The target here is an HPr family phosphocarrier protein from *Thiopseudomonas alkaliphila*; proteins of this family are best known for relaying phosphate during bacterial sugar uptake. The binder is an antibody Fv, a heavy and a light variable domain. Residues are numbered sequentially along each chain, not by an antibody scheme.

Target sequence: MLTTQLTIVNQRGLHGRASMKFVELARRFPCEIQAGTSLEQLVDGKNILSLMLLAAAKGQQIVITAKGEAQQEAITALTELVEAGFYEEQ

Starting binder sequence: VH: EVKLQESGPSLVKPSQTLSLTCSVTGDSATLDEWSWIRQFPGNRLEYMGFVELDESTYYNPSLKSRISITRDTSKNQYYLDLNSVTTEDTAVYYCANLIFGYWGQGTTVTVSS VL: DIELTQSPATLSVTPGNSVSISCRASQSILAALGFVFLFWYQQKSHESPRLLIKYADELASGIPSRFSGSGSGTDFTLSINSVETEDLAVYFCQQESRDSITFGGGTKLEIK

Folding the sequences together gives this model.
Amino acid sequence: MLTTQLTIVNQRGLHGRASMKFVELARRFPCEIQAGTSLEQLVDGKNILSLMLLAAAKGQQIVITAKGEAQQEAITALTELVEAGFYEEQ
Amino acid sequence: EVKLQESGPSLVKPSQTLSLTCSVTGDSATLDEWSWIRQFPGNRLEYMGFVELDESTYYNPSLKSRISITRDTSKNQYYLDLNSVTTEDTAVYYCANLIFGYWGQGTTVTVSS
Amino acid sequence: DIELTQSPATLSVTPGNSVSISCRASQSILAALGFVFLFWYQQKSHESPRLLIKYADELASGIPSRFSGSGSGTDFTLSINSVETEDLAVYFCQQESRDSITFGGGTKLEIK
């Protein structure tokens, strides 16, 4: 299992469009992917509604975990997405 | 099933404010962004802007001085105000959630003296 | 903003034949991690637009497999294999870049 902690950098944070980009990317990997505001509060990273409810804002940190086949590729891709601000205005 | 319904006047005079309401029914609690899009005669679509759950907004720069998009969460309603209209604002107006692909049926607004 | 130019403006086809509709962007469409933020819609007469293609090449839920999308950079194509009479519609491309959303001018598909 791989774990990373990232800072939200886009103006609107983990809102509906950003959450959808996260989910669509995460669904391309066979591994289990979770995200949350802490390791104690992880939700399914392939579920759009769960991610939206995290409501992580610009400047807040999120934790992403990946467990299983292609877990490193998943963490690398999701890290790039989050650090790019979900390709939204920062 | 989410349903969107636009309502408001079909005729507005030049220089007035166009005010429309989007009423949302069904399982809308999961939706955090509501957009307005308009379609001119001749089919051209223009994205106007959105409002989010926290009432933050984005407006198309071409409309930014004239547009306001607001919400009333208790009524599950979303509002478009476009001030200082001209005949060039004649269009079909849609409310939508583009994340999930929900569109209203559209309401035709004519701006004419 | 990124301007989208569609061609042709009007296309006439006999049912059973195939067609392609072009969408050209004034700047390269944002592409990252296997996503190109370009979308295709179908709009039948007196109806609202219906999403057909997501991320340039991914079929939206419930859309027949005779529809497909392709392209990258500035040049994108919607293809319809074996056109059916219910495909009579106007087709639009749409892009997202830095919160900006713009639409192409539309292509009217007519059935002979």

Both chains of the starting design touch the target. On the heavy side, E33 and E52 form salt bridges with the target's R12, E33 also reaches R17, and D32's side chain hydrogen-bonds to the backbone of G16. F50 rests against R12, I99 covers G16, R17 and M20, and F100 sits on I48. On the light side, a long first loop lays L30, A32, L33, F35 and F37 over a surface running from K21, E24, L25 and R28 to A77, E80, L81 and Y87. Light K54 pairs with E24, E96 with K21 and D99 with R12.

All of this comes from computed structures, and each outcome below is a modelled shift in binding that nobody has measured. Each mutant is compared with the parent, the best design so far, and replaces it only if it is predicted to bind better.

Would F to D at heavy position 50 plus I to E at heavy position 99 be a step backward for this binder? In the parent, F50 lies against R12, and I99 covers G16, R17 and M20. No, the prediction is more like standing still, and the parent stays. D50 now forms salt bridges with R12 and R17, while E99 keeps its neighbors and adds a hydrogen bond to the backbone of R17. Elsewhere, light L33 loses L81 and Y87. New charge pairing may be offsetting lost greasy contact.

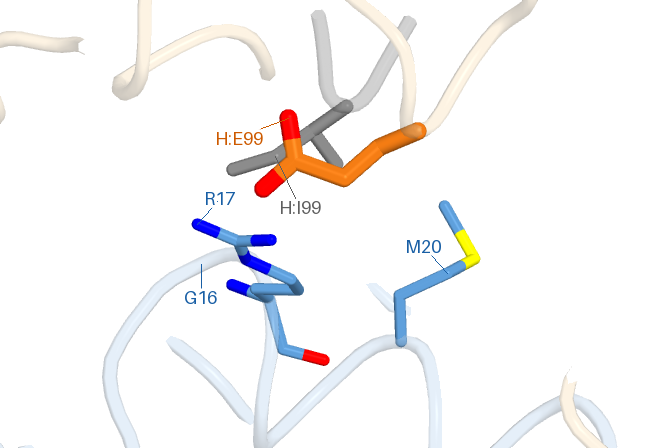
Heavy I99E beside target residues G16, R17 and M20, with the old side chain in gray, the new one in orange and the target in blue. Throughout, dashed lines are the polar contacts of just the one model drawn; the description keeps to bonds found in a majority of the models.

What happens to binding of the target when the binder carries T to I at heavy position 30 and F to R at light position 37? T30 touches L49, and F37 lies on K21. Binding probably deteriorates, so neither change is kept. I30 still meets L49. R37 still lies along K21 but now sits near R17, and light K54 loses its salt bridge with E24. Adding a positive charge beside basic residues is a plausible reason, though the two changes are not separated here.

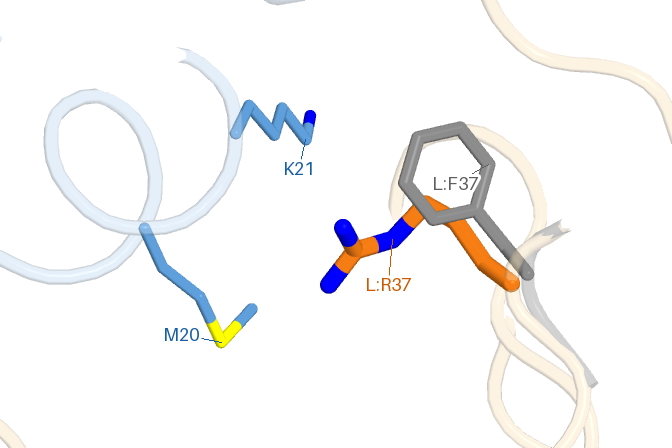
Light F37R near target residues M20 and K21, with the old binder laid onto the new pose.

Is the pair E to D at heavy position 52 and Y to R at light position 55 harmful or helpful? E52 bridges to R12 and both hydrogen-bonds to and rests on H15; Y55 covers E24. Neither, apparently: predicted binding holds level and the parent is unchanged. The shorter D52 only grazes H15 and loses R12, while R55 stays on E24 and gains a salt bridge with it. One charge pair lost and another gained would fit a level result.

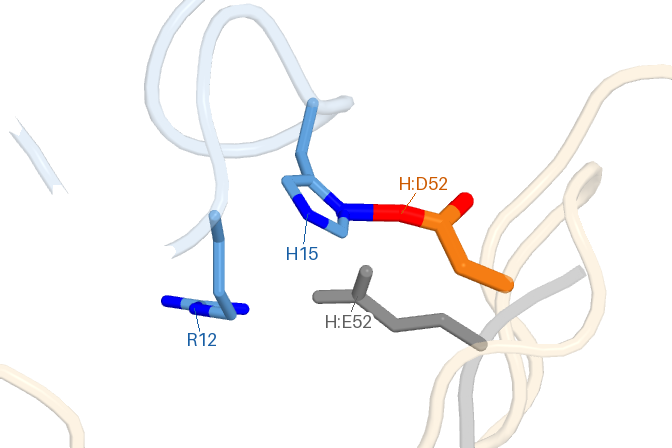
Heavy E52D near target residues R12 and H15.

Weaker or stronger: the binder with T to I at heavy position 30 and D to N at light position 99? T30 again starts on L49. D99 pairs with R12 but also sits close to the acidic E88 and E89. Neither, by the model's estimate, and the parent stays. I30 keeps L49, and N99 makes only slight contact with R12 and R17. Removing the negative charge gives up an attraction and a repulsion together, which may be why little changes.

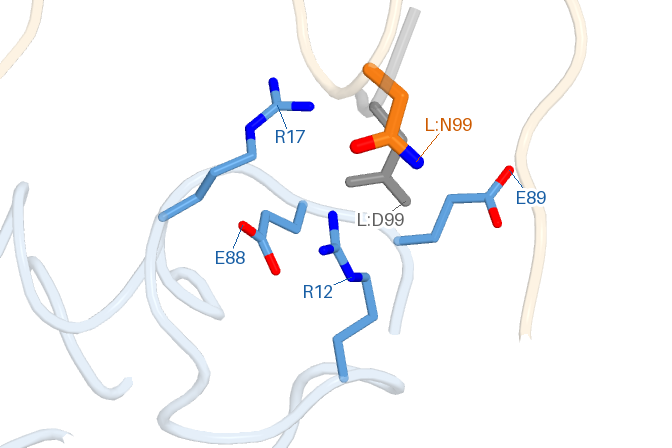
Light D99N near target residues R12, R17, E88 and E89.

Would you expect A to D at light position 31 to help this binder engage the target? A31 has no lasting contact with the target, so there is little to lose directly. No, it is predicted to hinder engagement, and the parent keeps its alanine. D31 makes only a glancing contact with K21. Around it, L30 loses Y87, L33 loses L25, and the backbone of G34 loses its hydrogen bond to R28. The cost seems to lie in these neighbors, but why the aspartate disturbs them is not clear from the contacts.

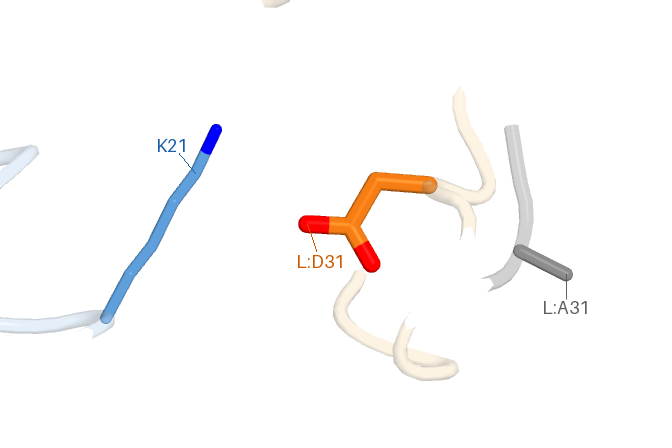
Light A31D near target residue K21.

Any binding penalty from E to D at heavy position 52, F to L at light position 35 and R to Y at light position 98, all at once? E52 holds R12 and H15, F35 covers E24, L25 and R28, and R98's side chain hydrogen-bonds to the backbone of E88. None; the prediction is a bonus, and this mutant becomes the parent with all three changes. D52 keeps its salt bridge with R12 and its hydrogen bond to H15. L35 holds its old neighbors and adds K21, while Y98 now lies against Y87 and E88. Light D57 also gains a salt bridge with R28. An aromatic ring beside Y87 is a sensible match, but the three changes cannot be credited separately.

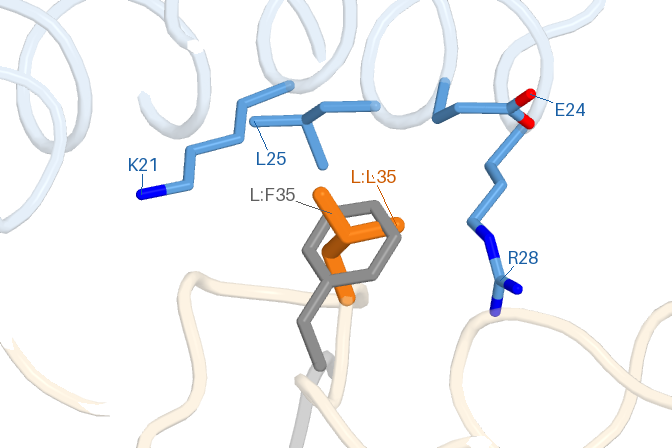
Light F35L near target residues K21, E24, L25 and R28.

Would L to W at light position 33 be a step backward for this binder? In the new parent, L33 touches A77 and E80. No, it is a predicted step forward, and W33 is carried into the next parent. The tryptophan spreads over F29, E73, T76 and A77, hydrogen-bonds to E80, and gains a backbone hydrogen bond to R28. Some neighboring contacts go, including the backbone hydrogen bonds from A31 to Y87 and from Y55 to R28. As the only change made, W33 can take the credit, probably because its large aromatic side chain covers more of the target.

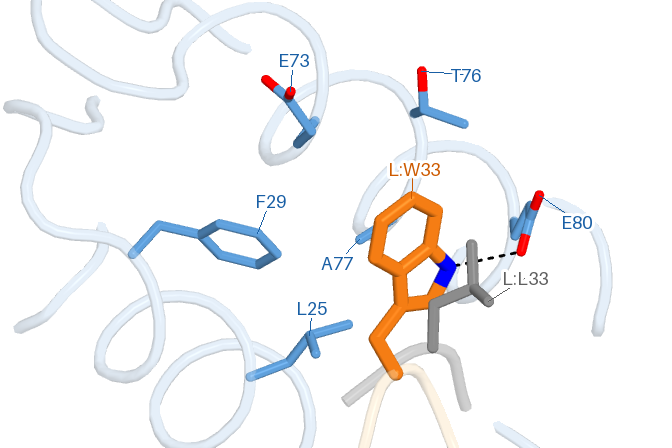
Light L33W near target residues L25, F29, E73, T76, A77 and E80.

What happens to binding of the target when the binder carries L to I at light position 30 and A to V at light position 32? Both old residues rest on Y87. Binding probably improves, and both changes join the parent. I30 keeps its place on Y87. V32 keeps Y87 too, and also reaches L25, E80 and L81. The slightly larger, still greasy valine offers a likely reason, though the pair was not split.

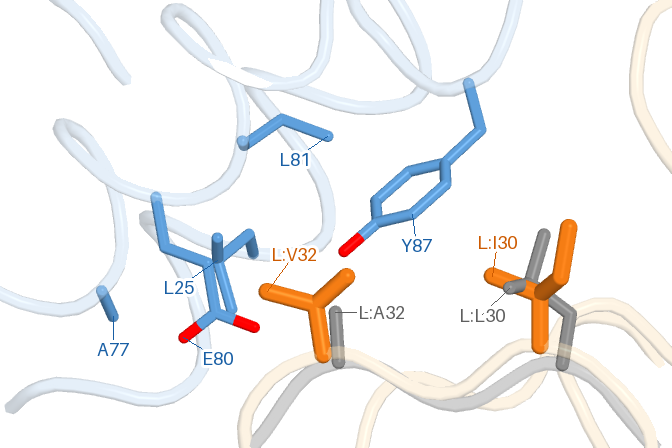
Light L30I and A32V near target residues L25, A77, E80, L81 and Y87.

Is the trio I to P at heavy position 99, G to N at light position 34 and I to Y at light position 101 harmful or helpful? I99 covers G16, R17 and M20, G34 gives a backbone hydrogen bond to R28, and I101 merely brushes R17. Neither, apparently: binding is modelled as about level, and the parent stays. P99 loses its lasting contacts. N34 keeps the backbone bond and adds another hydrogen bond to R28, and Y101 hydrogen-bonds to R17. W33, however, lets go of T76, A77 and E80. New polar contacts may be balancing lost packing.

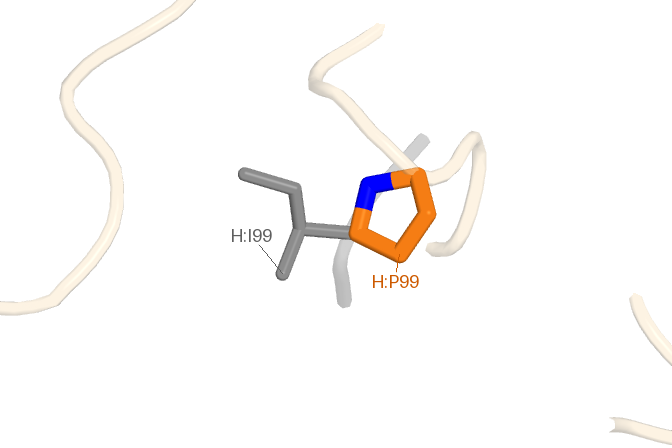
Heavy I99P, with the old binder laid onto the new pose and no target residue close enough to be drawn.

Weaker or stronger: the binder with A to D at light position 31, now on the improved parent? A31 still has no lasting target contact. Neither, the prediction says, so alanine stays. D31 finds no partner, and the one loss nearby is V32's contact with L81. The same change was predicted to hurt the starting design, so its effect seems to depend on the surrounding loop.

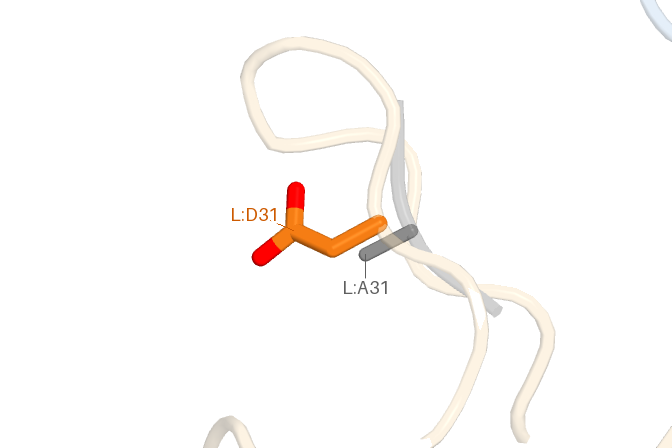
Light A31D on the newer parent, with no target residue close enough to be drawn.

Would you expect I to P at heavy position 99, on its own, to help this binder engage the target? I99 covers G16, R17 and M20. No, engagement is predicted to be unaffected, and the parent keeps isoleucine. P99 holds on to R17 only, while heavy D32 picks up contact with H15. That gain may make up for the lost coverage, and it suggests this position is forgiving.

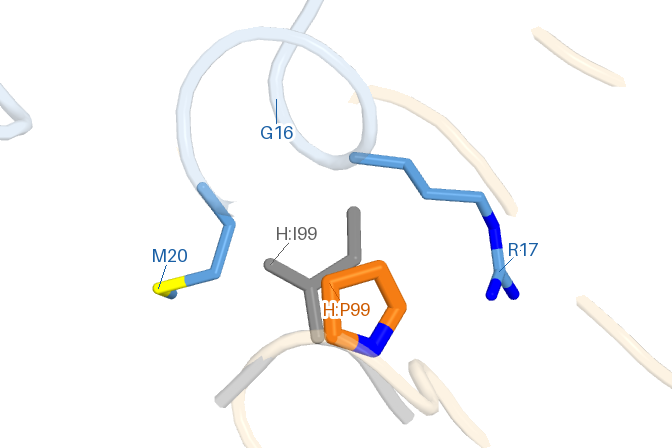
Heavy I99P near target residues G16, R17 and M20.

Any binding penalty from combining I to P at heavy position 99 with A to D at light position 31? The starting points are as before: I99 on G16, R17 and M20, and A31 without a partner. None is predicted, and no bonus either, so the parent stands. P99 again keeps only R17. D31 just grazes E80, and V32 loses L81. Each change alone was level on this parent, and together they remain so.

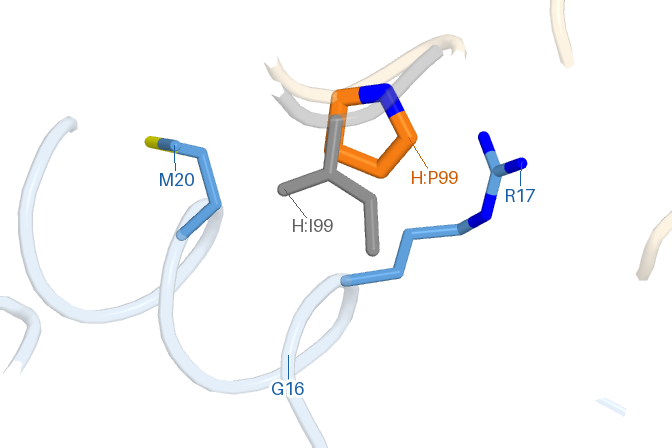
Heavy I99P, from the mutant that also carries light A31D, near target residues G16, R17 and M20.

Would E to K at heavy position 33 be a step backward for this binder? E33 forms salt bridges with both R12 and R17. Yes, binding is predicted to worsen by a wide margin, and the parent keeps its glutamate. The model no longer settles on a trustworthy placement, so K33's contacts can't be read. The likely reason is charge: lysine would put a positive group where two arginines had a negative partner.

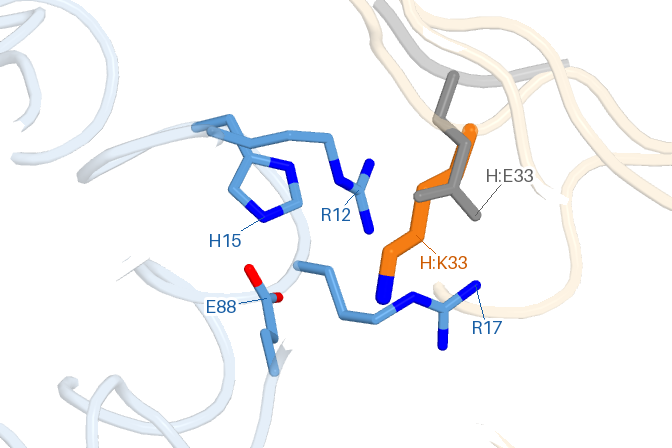
Heavy E33K near target residues R12, H15, R17 and E88, with the mutant laid onto the earlier design's pose.

What happens to binding of the target when the binder carries D to G at heavy position 52 and L to I at light position 35? D52 rests on R12 and pairs with it; L35 covers E24, L25 and R28. Binding probably deteriorates, and neither change is kept. G52 has no side chain to offer and scarcely meets R12, while I35 keeps all of L35's neighbors. Heavy D32 does take up a salt bridge with R12, but light D99 loses its own. Losing the acid at position 52 is the more natural suspect, though not an isolated one.

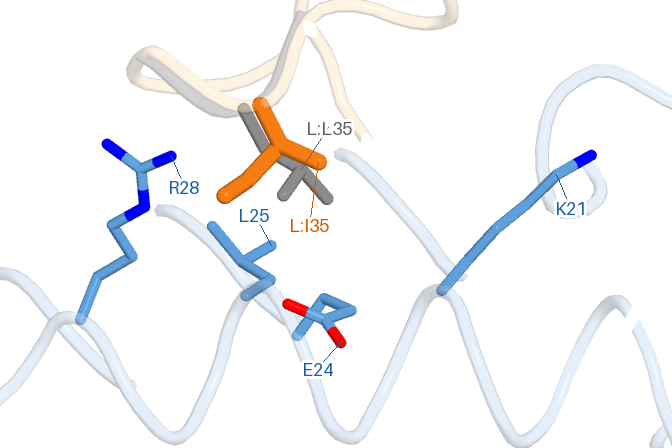
Light L35I near target residues K21, E24, L25 and R28.

Is the pair F to I at heavy position 100 and F to W at light position 37 harmful or helpful? Heavy F100 sits on M20 and I48, and light F37 on K21 and Y87. Harmful, apparently, with a large predicted loss, so both phenylalanines stay. I100 has no lasting contact left, and W37 keeps K21 but not Y87. The smaller isoleucine may simply fail to fill the space, but the share owed to each change is unknown.

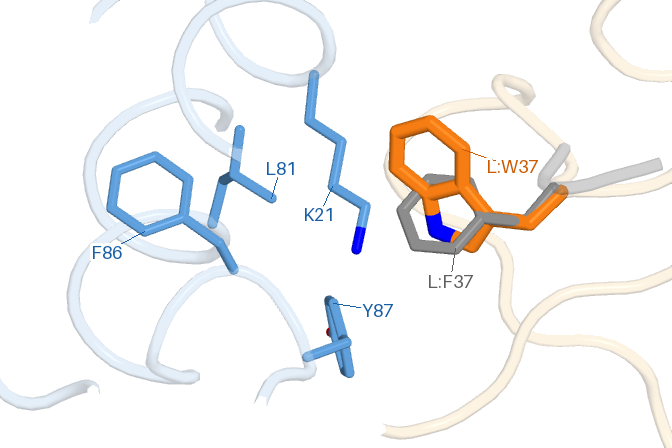
Light F37W near target residues K21, L81, F86 and Y87.

Weaker or stronger: the binder with E to D at light position 58? E58 sits near E24, another negative charge. Neither, according to the prediction, and the parent is retained. D58 is just as close to E24, and with the charge unchanged, a level result is no surprise.

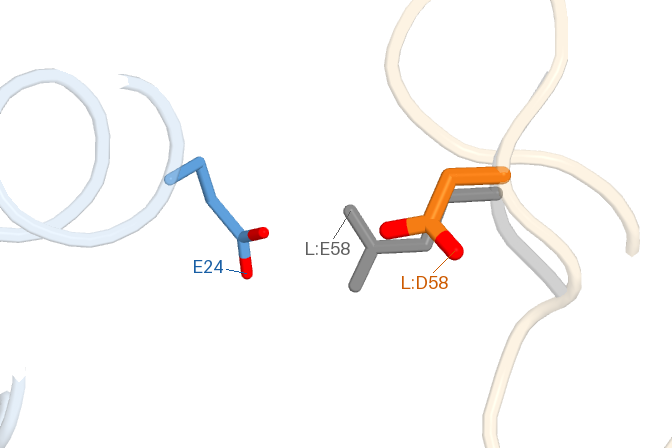
Light E58D near target residue E24.

The best design overall is therefore the parent that emerged with I30 and V32. It differs from the start by D52 in the heavy chain and I30, V32, W33, L35 and Y98 in the light chain. It is predicted to bind far better than the starting design, with a confidently modelled interface.

Final binder sequence: VH: EVKLQESGPSLVKPSQTLSLTCSVTGDSATLDEWSWIRQFPGNRLEYMGFVDLDESTYYNPSLKSRISITRDTSKNQYYLDLNSVTTEDTAVYYCANLIFGYWGQGTTVTVSS VL: DIELTQSPATLSVTPGNSVSISCRASQSIIAVWGLVFLFWYQQKSHESPRLLIKYADELASGIPSRFSGSGSGTDFTLSINSVETEDLAVYFCQQESYDSITFGGGTKLEIK

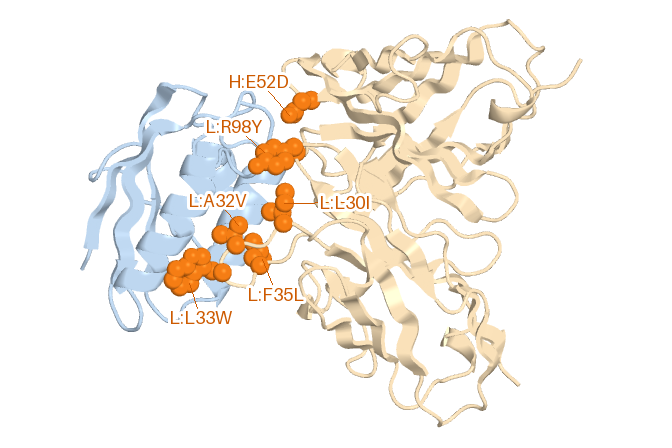
The whole final complex, with the target in pale blue, the binder in pale orange and the side chains that differ from the start as orange spheres.

What does this target want from a binder? On the heavy side, the predictions favor acids facing R12 and R17. Position 33 is the clearest case: glutamate serves, and lysine alone is predicted to be very costly. Position 52 accepts glutamate or aspartate, while glycine appeared only in a losing pair. A phenylalanine at position 100, against M20 and I48, looks worth keeping, though its replacement was tested only in company. Position 99 is tolerant: isoleucine and proline come out level, as does glutamate when paired with D50.

On the light side, the first loop should be broad and greasy where it meets L25, F29, A77, L81 and Y87. Tryptophan at position 33 has the firmest support. Isoleucine at 30 and valine at 32 are favored as a pair, and leucine at 35 and tyrosine at 98 as part of a trio. Phenylalanine at 37 is the safest choice, since both arginine and tryptophan there came with losses, each alongside another change. Aspartate at 31 brings no predicted gain and sometimes a cost, and swapping one acid for the other at 58 changes little.

What to avoid, on these predictions, is positive charge near R12, R17 and K21, and trimming the side chains that fill the greasy contacts.